The target is a MarR family DNA-binding transcriptional regulator from Marinobacterium.

Target sequence: MTDDKVSAAENEQINFGVLDCLLGYKLRRAQMVFFDSFSAACSDLGISPGLFGVLVVVKENPGLTQTAVAKALGNDRSAMVAVVDRLESMELIERRPSKKDRRSYALYMTPHGKTFFNGLLERVRAHEDELCQYLESGEKKQLLDMLDRFPR

Starting minibinder sequence: DEARVERQINAAFFNYERNQQIAAALKGSGQDPRAYERAADALEREARRLQRLLRRLKRERRRRTGEPPPR

Structure prediction before any mutation:
């Protein structure tokens, strides 16, 4: 969309037609805006939105296996190997042998990871607050509730 | 060096995720996502390669500087 612009004047009156009435289109555009904002806020920490999602799940579910985290987030198994390797190399998480599944590792956040996460979370909240400033009081919660109604 | 490799790994993860998002957007619009899916796959492989390189570089630095932690 934005890559097609030659100048602001040439694109100022784009008619999106039926797209303006489609939630799938609107959500896709919003996701791209949120992704770019997250990336700008967190790029110097080296944490992408996907890495952040894994950190959150591991923090809230200590001992969850790598396979279970991948399933919960919808991550491809191969990509999940790379993500866990990266987070471990940053000393944010650690692998331990799983008691329930000896073919997989259980994941835990390290003490350094907990400290790092607090600073990261402040950045994430600030970027969300900046984008949500265009919503009236209570609308973010309403939107989150409506989004939760869609099937998983 | 290690810092350059770190920055390359970070870029690979961000670009991987961006290509996956574009592929999903194209797929949802009935357009062909496959070029972006292939780019994402290549970026995943690149991230894994760079992570192996970083581990090697860190091992070599530790051998050259050599010592157990002071205490």

All structures and binding outcomes here were predicted by computer, and none was measured in an experiment.

## Design 1: p.Gln21Met

With p.Gln21Met installed, the minibinder was predicted to be a better binder. Gln21, on its first helix, had rested against the target's Gln31 and Phe35. Methionine kept those contacts and also reached Met32, suggesting that a flexible, nonpolar side chain suited this largely greasy patch. This variant became the working design.

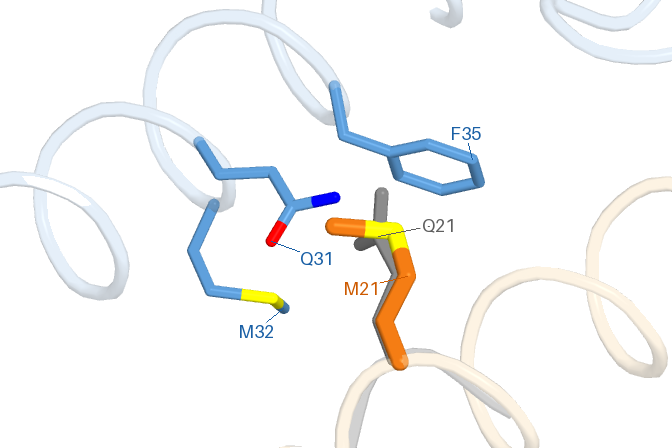
Position 21 before (gray) and after (orange) p.Gln21Met, with target residues Gln31, Met32 and Phe35 in blue. Each close-up shows one of several predicted models, with close polar atoms joined by dashes; only those that persist from model to model count as bonds in the text.

## Design 2: p.Asn10Lys + p.Gln51Lys

The p.Asn10Lys + p.Gln51Lys variant was predicted to bind far worse than the working design. Asn10 had touched the target's Gly46 and hydrogen-bonded to Arg86, while Gln51, on the binder's second helix, had leaned on that arginine and bonded to its backbone. The variant could not be placed reliably and was dropped. Positive charges near Arg86 may have been repelled, though this pairing could not single out either lysine.

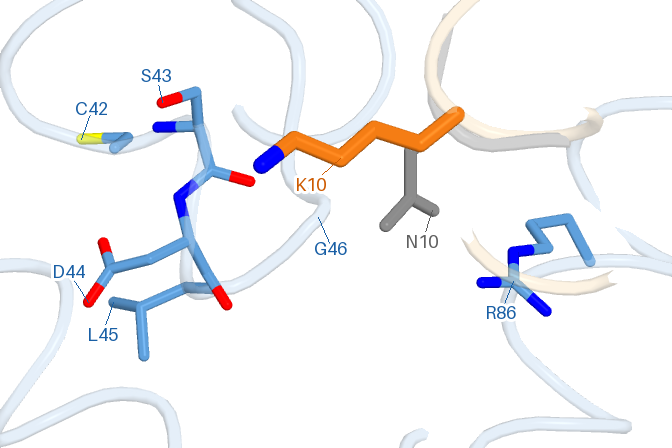
The p.Asn10Lys mutation, overlaid on the earlier pose, near target residues Ser43, Gly46 and Arg86.

## Design 3: p.Glu17Trp + p.Ala25Gln

With p.Glu17Trp + p.Ala25Gln, computed binding came out far weaker. On the first helix, Glu17 had lain against the target's Phe35 and hydrogen-bonded to Ser48 and the Gly50 backbone, while Ala25 had touched the target's Arg28. No trustworthy arrangement emerged for the variant. Bulky tryptophan probably could not replace glutamate's bonds, but either mutation could have contributed, and neither was kept.

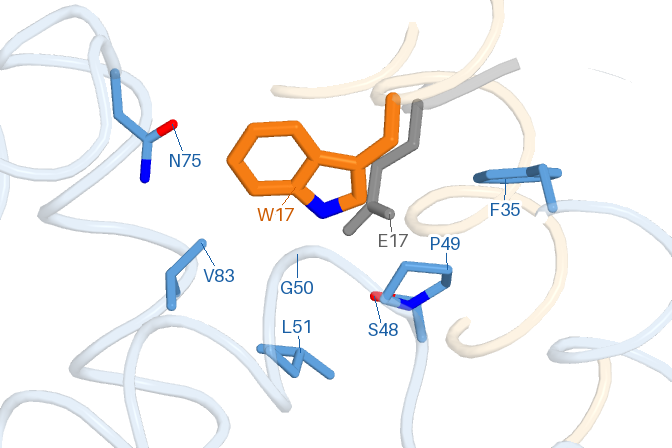
The p.Glu17Trp mutation beside target residues Phe35, Ser48 and Gly50.

## Design 4: p.Phe13Glu

Modeling suggested that p.Phe13Glu cost the binder a great deal of affinity. The first-helix ring had nestled among the target's Leu51, Ala82, Val83 and Arg86. With glutamate, the binder's placement became uncertain, plausibly because burying a charge in a mostly hydrophobic pocket is costly. Phe13 stayed.

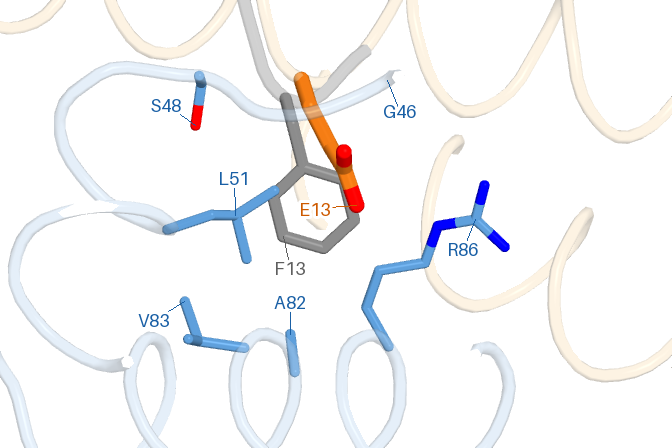
The p.Phe13Glu mutation, overlaid on the earlier pose, among target residues Leu51, Ala82, Val83 and Arg86.

## Design 5: p.Phe14Arg + p.Glu44Ile

The outcome of p.Phe14Arg + p.Glu44Ile was a large predicted gain in binding. On the first helix, Phe14 had covered the target's Ser39, Ser43 and Ile47 through Pro49, whereas arginine touched only Ser39. On the second, Ile44 gave up glutamate's hydrogen bond to the target's Ser78, stayed against Ser78 and Ala79, and reached Ala82. The binder's Arg48 also traded a bond to the Ser78 backbone for contact with Ala82.

Isoleucine may have suited those small alanines while removing a negative charge from near the target's Asp76, but neither mutation was tested alone. Both entered the working design.

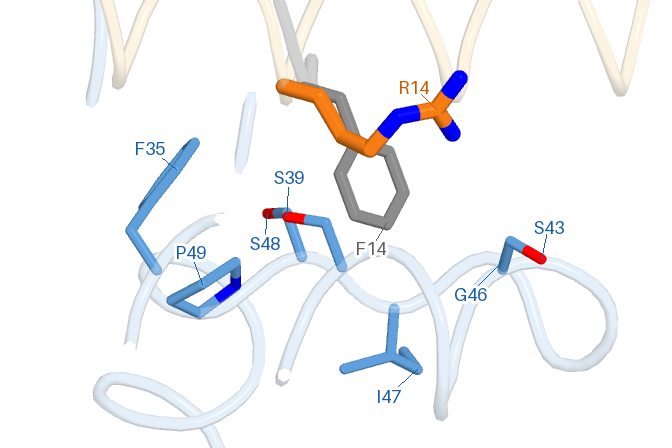
The p.Phe14Arg mutation with target residues Ser39, Ser43, Ile47, Ser48 and Pro49.

## Design 6: p.Gln51Lys

With p.Gln51Lys installed, the binder was predicted to be far inferior to the new working design. Gln51 had rested on the target's Arg86, and the lysine variant found no dependable fit, perhaps because like charges repelled. The mutation was rejected. It might also have been enough to explain design 2, leaving the effect of Lys10 unknown.

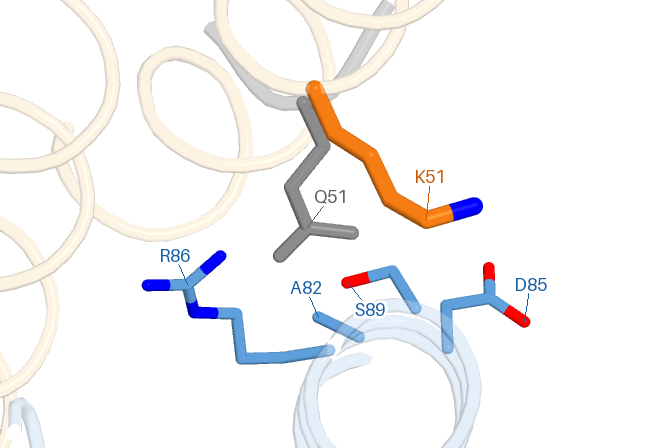
The p.Gln51Lys mutation near target residues Asp85 and Arg86.

## Design 7: p.Glu17Met

For the p.Glu17Met variant, the modeled interface was far weaker. Methionine touched the target's Phe35 and Gly50 but lost glutamate's hydrogen bonds to Ser48 and the Gly50 backbone. Nonpolar contact apparently could not compensate for leaving that loop without a polar partner, and Glu17 remained.

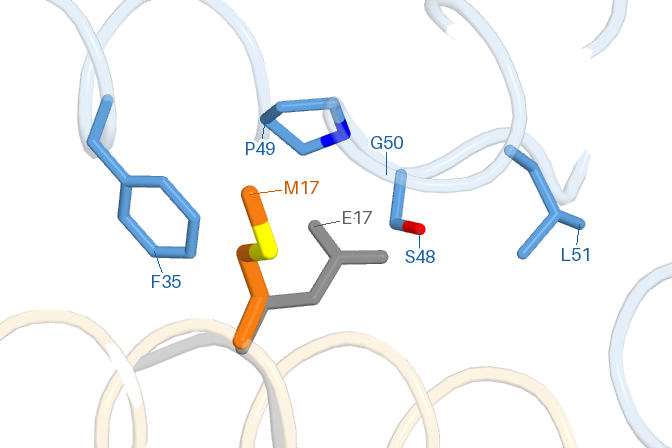
The p.Glu17Met mutation with target residues Phe35, Ser48 and Gly50.

## Design 8: p.Pro70Arg + p.Arg71Tyr

With p.Pro70Arg + p.Arg71Tyr, predicted binding came out about equal to that of the working design. These residues ended the binder's tail and made no lasting contact with the target before or after, which probably explained the indifference. Neither mutation was carried forward.

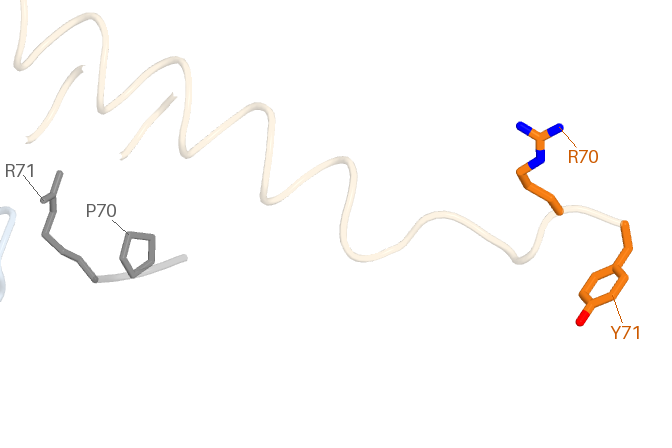
The p.Pro70Arg + p.Arg71Tyr mutations, with the old binder overlaid on the new pose and no target residue close enough to draw.

## Design 9: p.Pro69Arg

Modeling suggested that the binder retained its affinity with p.Pro69Arg. Neither proline nor arginine engaged the target steadily from this tail position, so the added charge and flexibility seemed to matter little. The working design was unchanged.

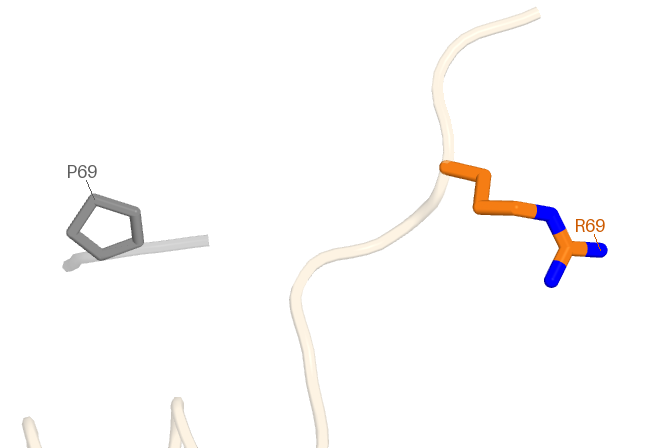
The p.Pro69Arg mutation, with the old binder overlaid on the new pose and no target residue in range.

## Design 10: p.Glu17His + p.Ile44Tyr

The outcome of p.Glu17His + p.Ile44Tyr was a large loss of predicted binding. Glu17 had bonded to the target's Ser48 and Gly50, and Ile44 had fitted against its Ser78, Ala79 and Ala82. The variant had no clear binding position and was set aside. Histidine may have failed to reproduce the bonds, tyrosine may have been too large, or both.

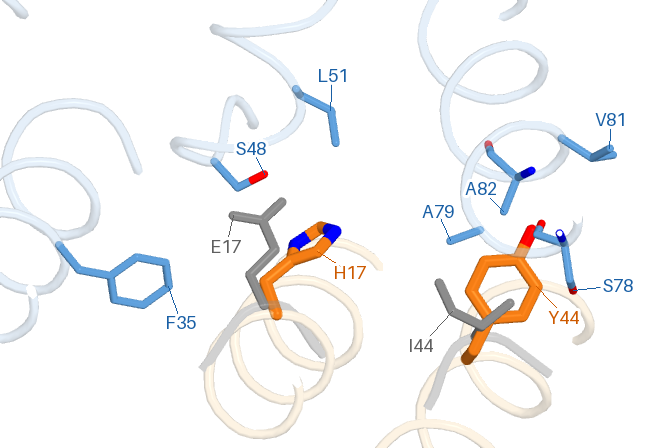
The p.Glu17His + p.Ile44Tyr mutations, overlaid on the earlier pose, near target residues Phe35, Ser48, Ser78 and Ala82.

## Design 11: p.Arg14Lys

With p.Arg14Lys installed, the binder was predicted to be roughly equivalent. Lysine kept arginine's contact with the target's Ser39 and added Phe35. These long, positive side chains appeared interchangeable here, and Arg14 stayed.

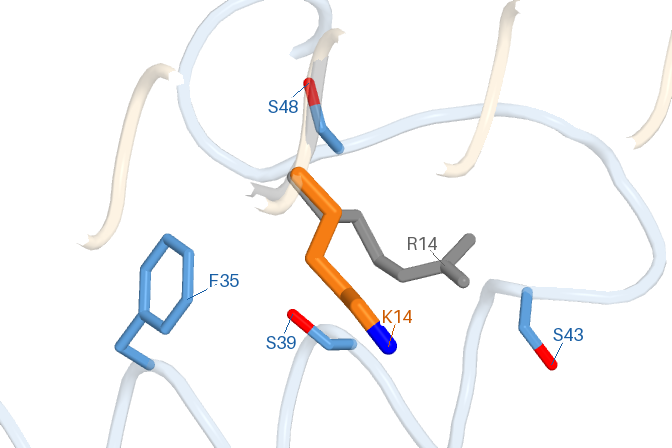
The p.Arg14Lys mutation beside target residues Phe35 and Ser39.

## Design 12: p.Glu17Leu + p.Arg71Lys

The p.Glu17Leu + p.Arg71Lys variant was computed to bind far worse. Leucine lay against the target's Phe35 and Pro49 but could not hydrogen-bond to Ser48 or Gly50. Binder position 71 had no stable contact either way, making the loss of glutamate the likelier cause. Both mutations were discarded.

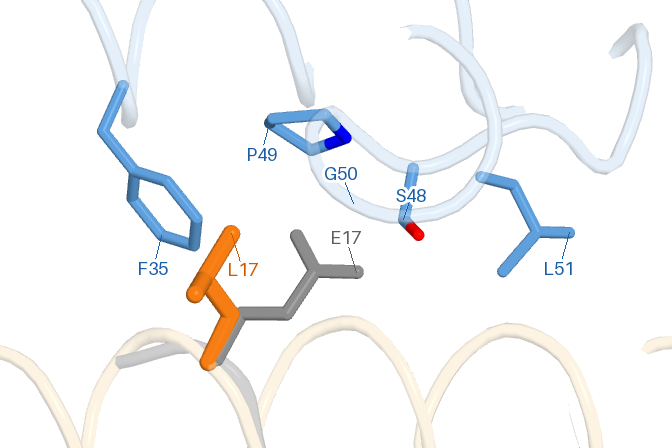
The p.Glu17Leu mutation among target residues Phe35, Ser48, Pro49 and Gly50.

## Design 13: p.Glu17Gln

With p.Glu17Gln, predicted binding came out weaker than for the working design. Glutamine preserved the contact with the target's Phe35 and the bond to the Gly50 backbone, and added Pro49, but lost the bond to Ser48. Keeping part of the polar network may explain why the loss was milder than with methionine. Glu17 was retained.

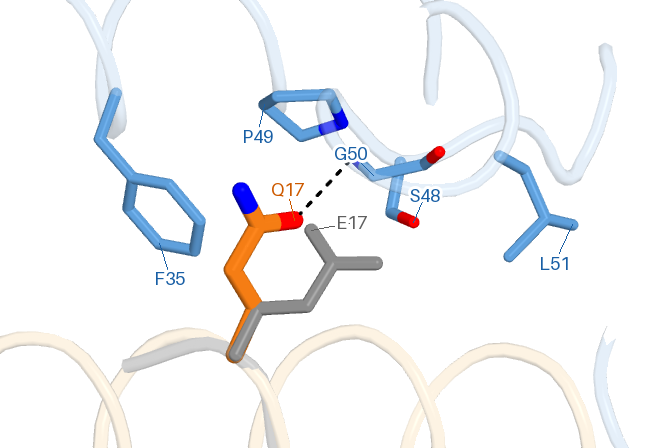
The p.Glu17Gln mutation with target residues Phe35, Ser48, Pro49 and Gly50.

## Design 14: p.Gln51Ile

Modeling suggested that the binder gained affinity with p.Gln51Ile. Where glutamine had touched the target's Arg86, isoleucine also met Asp85. One helical turn along, the binder's Arg55 gained salt bridges to the target's Asp85 and Glu88, although it also approached the like-charged Arg95. Better packing and charge pairing plausibly outweighed that repulsion. Ile51 joined the working design.

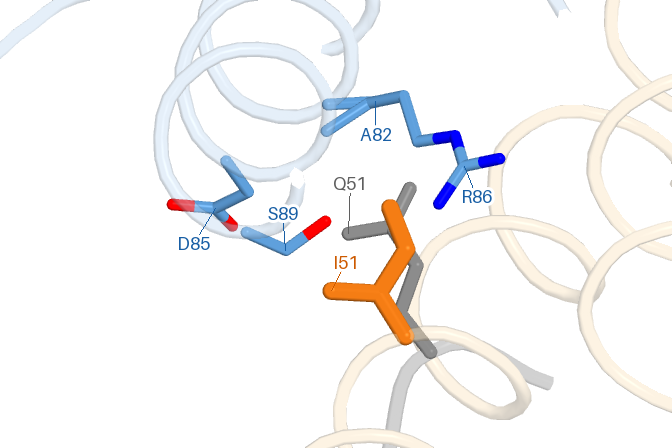
The p.Gln51Ile mutation beside target residues Asp85 and Arg86.

## Design 15: p.Pro70Met

The outcome of p.Pro70Met was no real change in predicted binding. The tail proline had only grazed the target's Glu91, and methionine found no consistent partner, so there was seemingly little to lose or gain. Pro70 stayed.

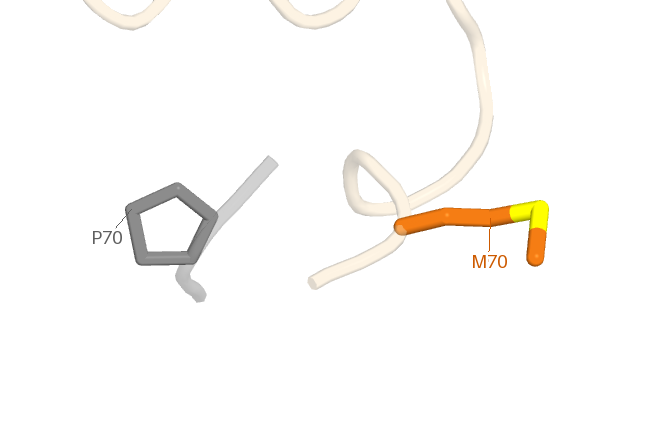
The p.Pro70Met mutation, with the old binder overlaid on the new pose and no target residue near enough to show.

## Design 16: p.Met21Phe

With p.Met21Phe installed, the binder was predicted to be inferior. The ring kept methionine's contacts with the target's Gln31 and Met32 and reached Arg28, but lost Phe35. Hydrophobicity alone seemed insufficient, perhaps because a rigid ring could not follow the surface as methionine did. Met21 remained.

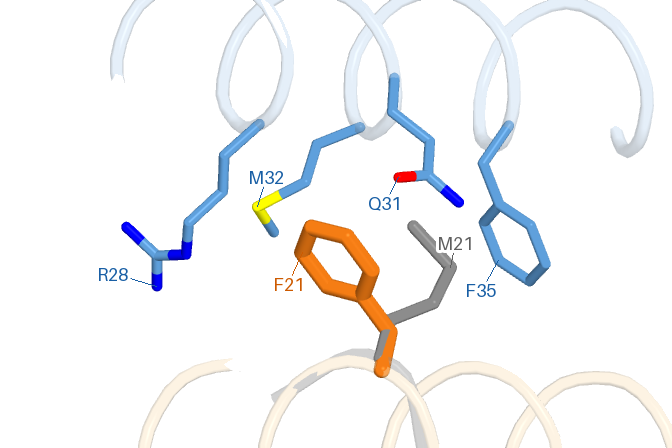
The p.Met21Phe mutation with target residues Arg28, Gln31, Met32 and Phe35.

## Design 17: p.Asn10Tyr + p.Ile44Val

For the p.Asn10Tyr + p.Ile44Val variant, modeled binding was about the same. Tyr10 exchanged asparagine's hydrogen bond to the target's Arg86 for one to the Ser39 backbone, and spread from Gly46 onto Ser43, Ile47 and Ser48. The binder's Arg14 settled against the target's Phe35 and Ser39. The shorter Val44 kept the target's Ser78 and Ala79 but lost Ala82. Gains and losses may have canceled, or each mutation may have been neutral. Neither was adopted.

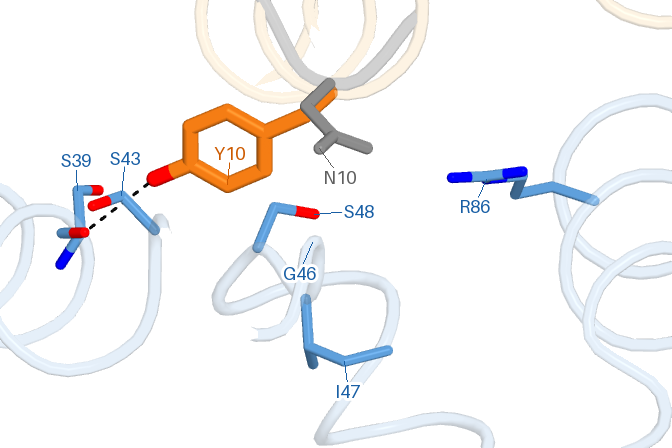
The p.Asn10Tyr mutation among target residues Ser39, Ser43, Gly46 and Arg86.

## The best design and what the target wants

Design 14 was the best overall, carrying p.Phe14Arg + p.Gln21Met + p.Glu44Ile + p.Gln51Ile. It was predicted to bind far better than the starting design, with a confidently modeled interface.

Final sequence: DEARVERQINAAFRNYERNQMIAAALKGSGQDPRAYERAADALIREARRLIRLLRRLKRERRRRTGEPPPR

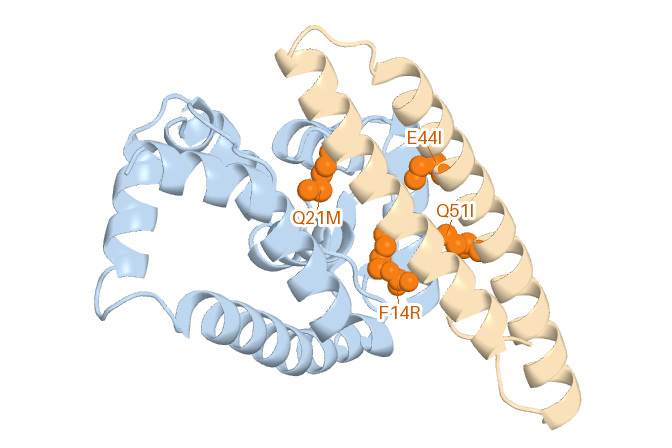
The final complex, with the target in pale blue, the binder in pale orange and side chains that differ from the start as orange spheres.

On the binder's first helix, the predictions favored phenylalanine at 13 in the hydrophobic pocket, glutamate at 17 bonding to the target's Ser48 and Gly50, and flexible methionine at 21 reaching the target's Phe35. Position 14 accepted arginine or lysine. Around this core, the binder's Glu6 and Arg18 formed salt bridges with the target's Arg86 and Asp36, respectively, though neither was varied.

On the second helix, they favored branched, nonpolar side chains: isoleucine at 51 against the target's Asp85 and Arg86, supported by the binder's Arg55, and probably isoleucine or valine at 44, a position only ever changed alongside another. Tail mutations made little difference. The choices to avoid, according to the predictions, were a negative charge at 13, lysine at 51, phenylalanine at 21 and any replacement at 17 that sacrificed glutamate's hydrogen bonds.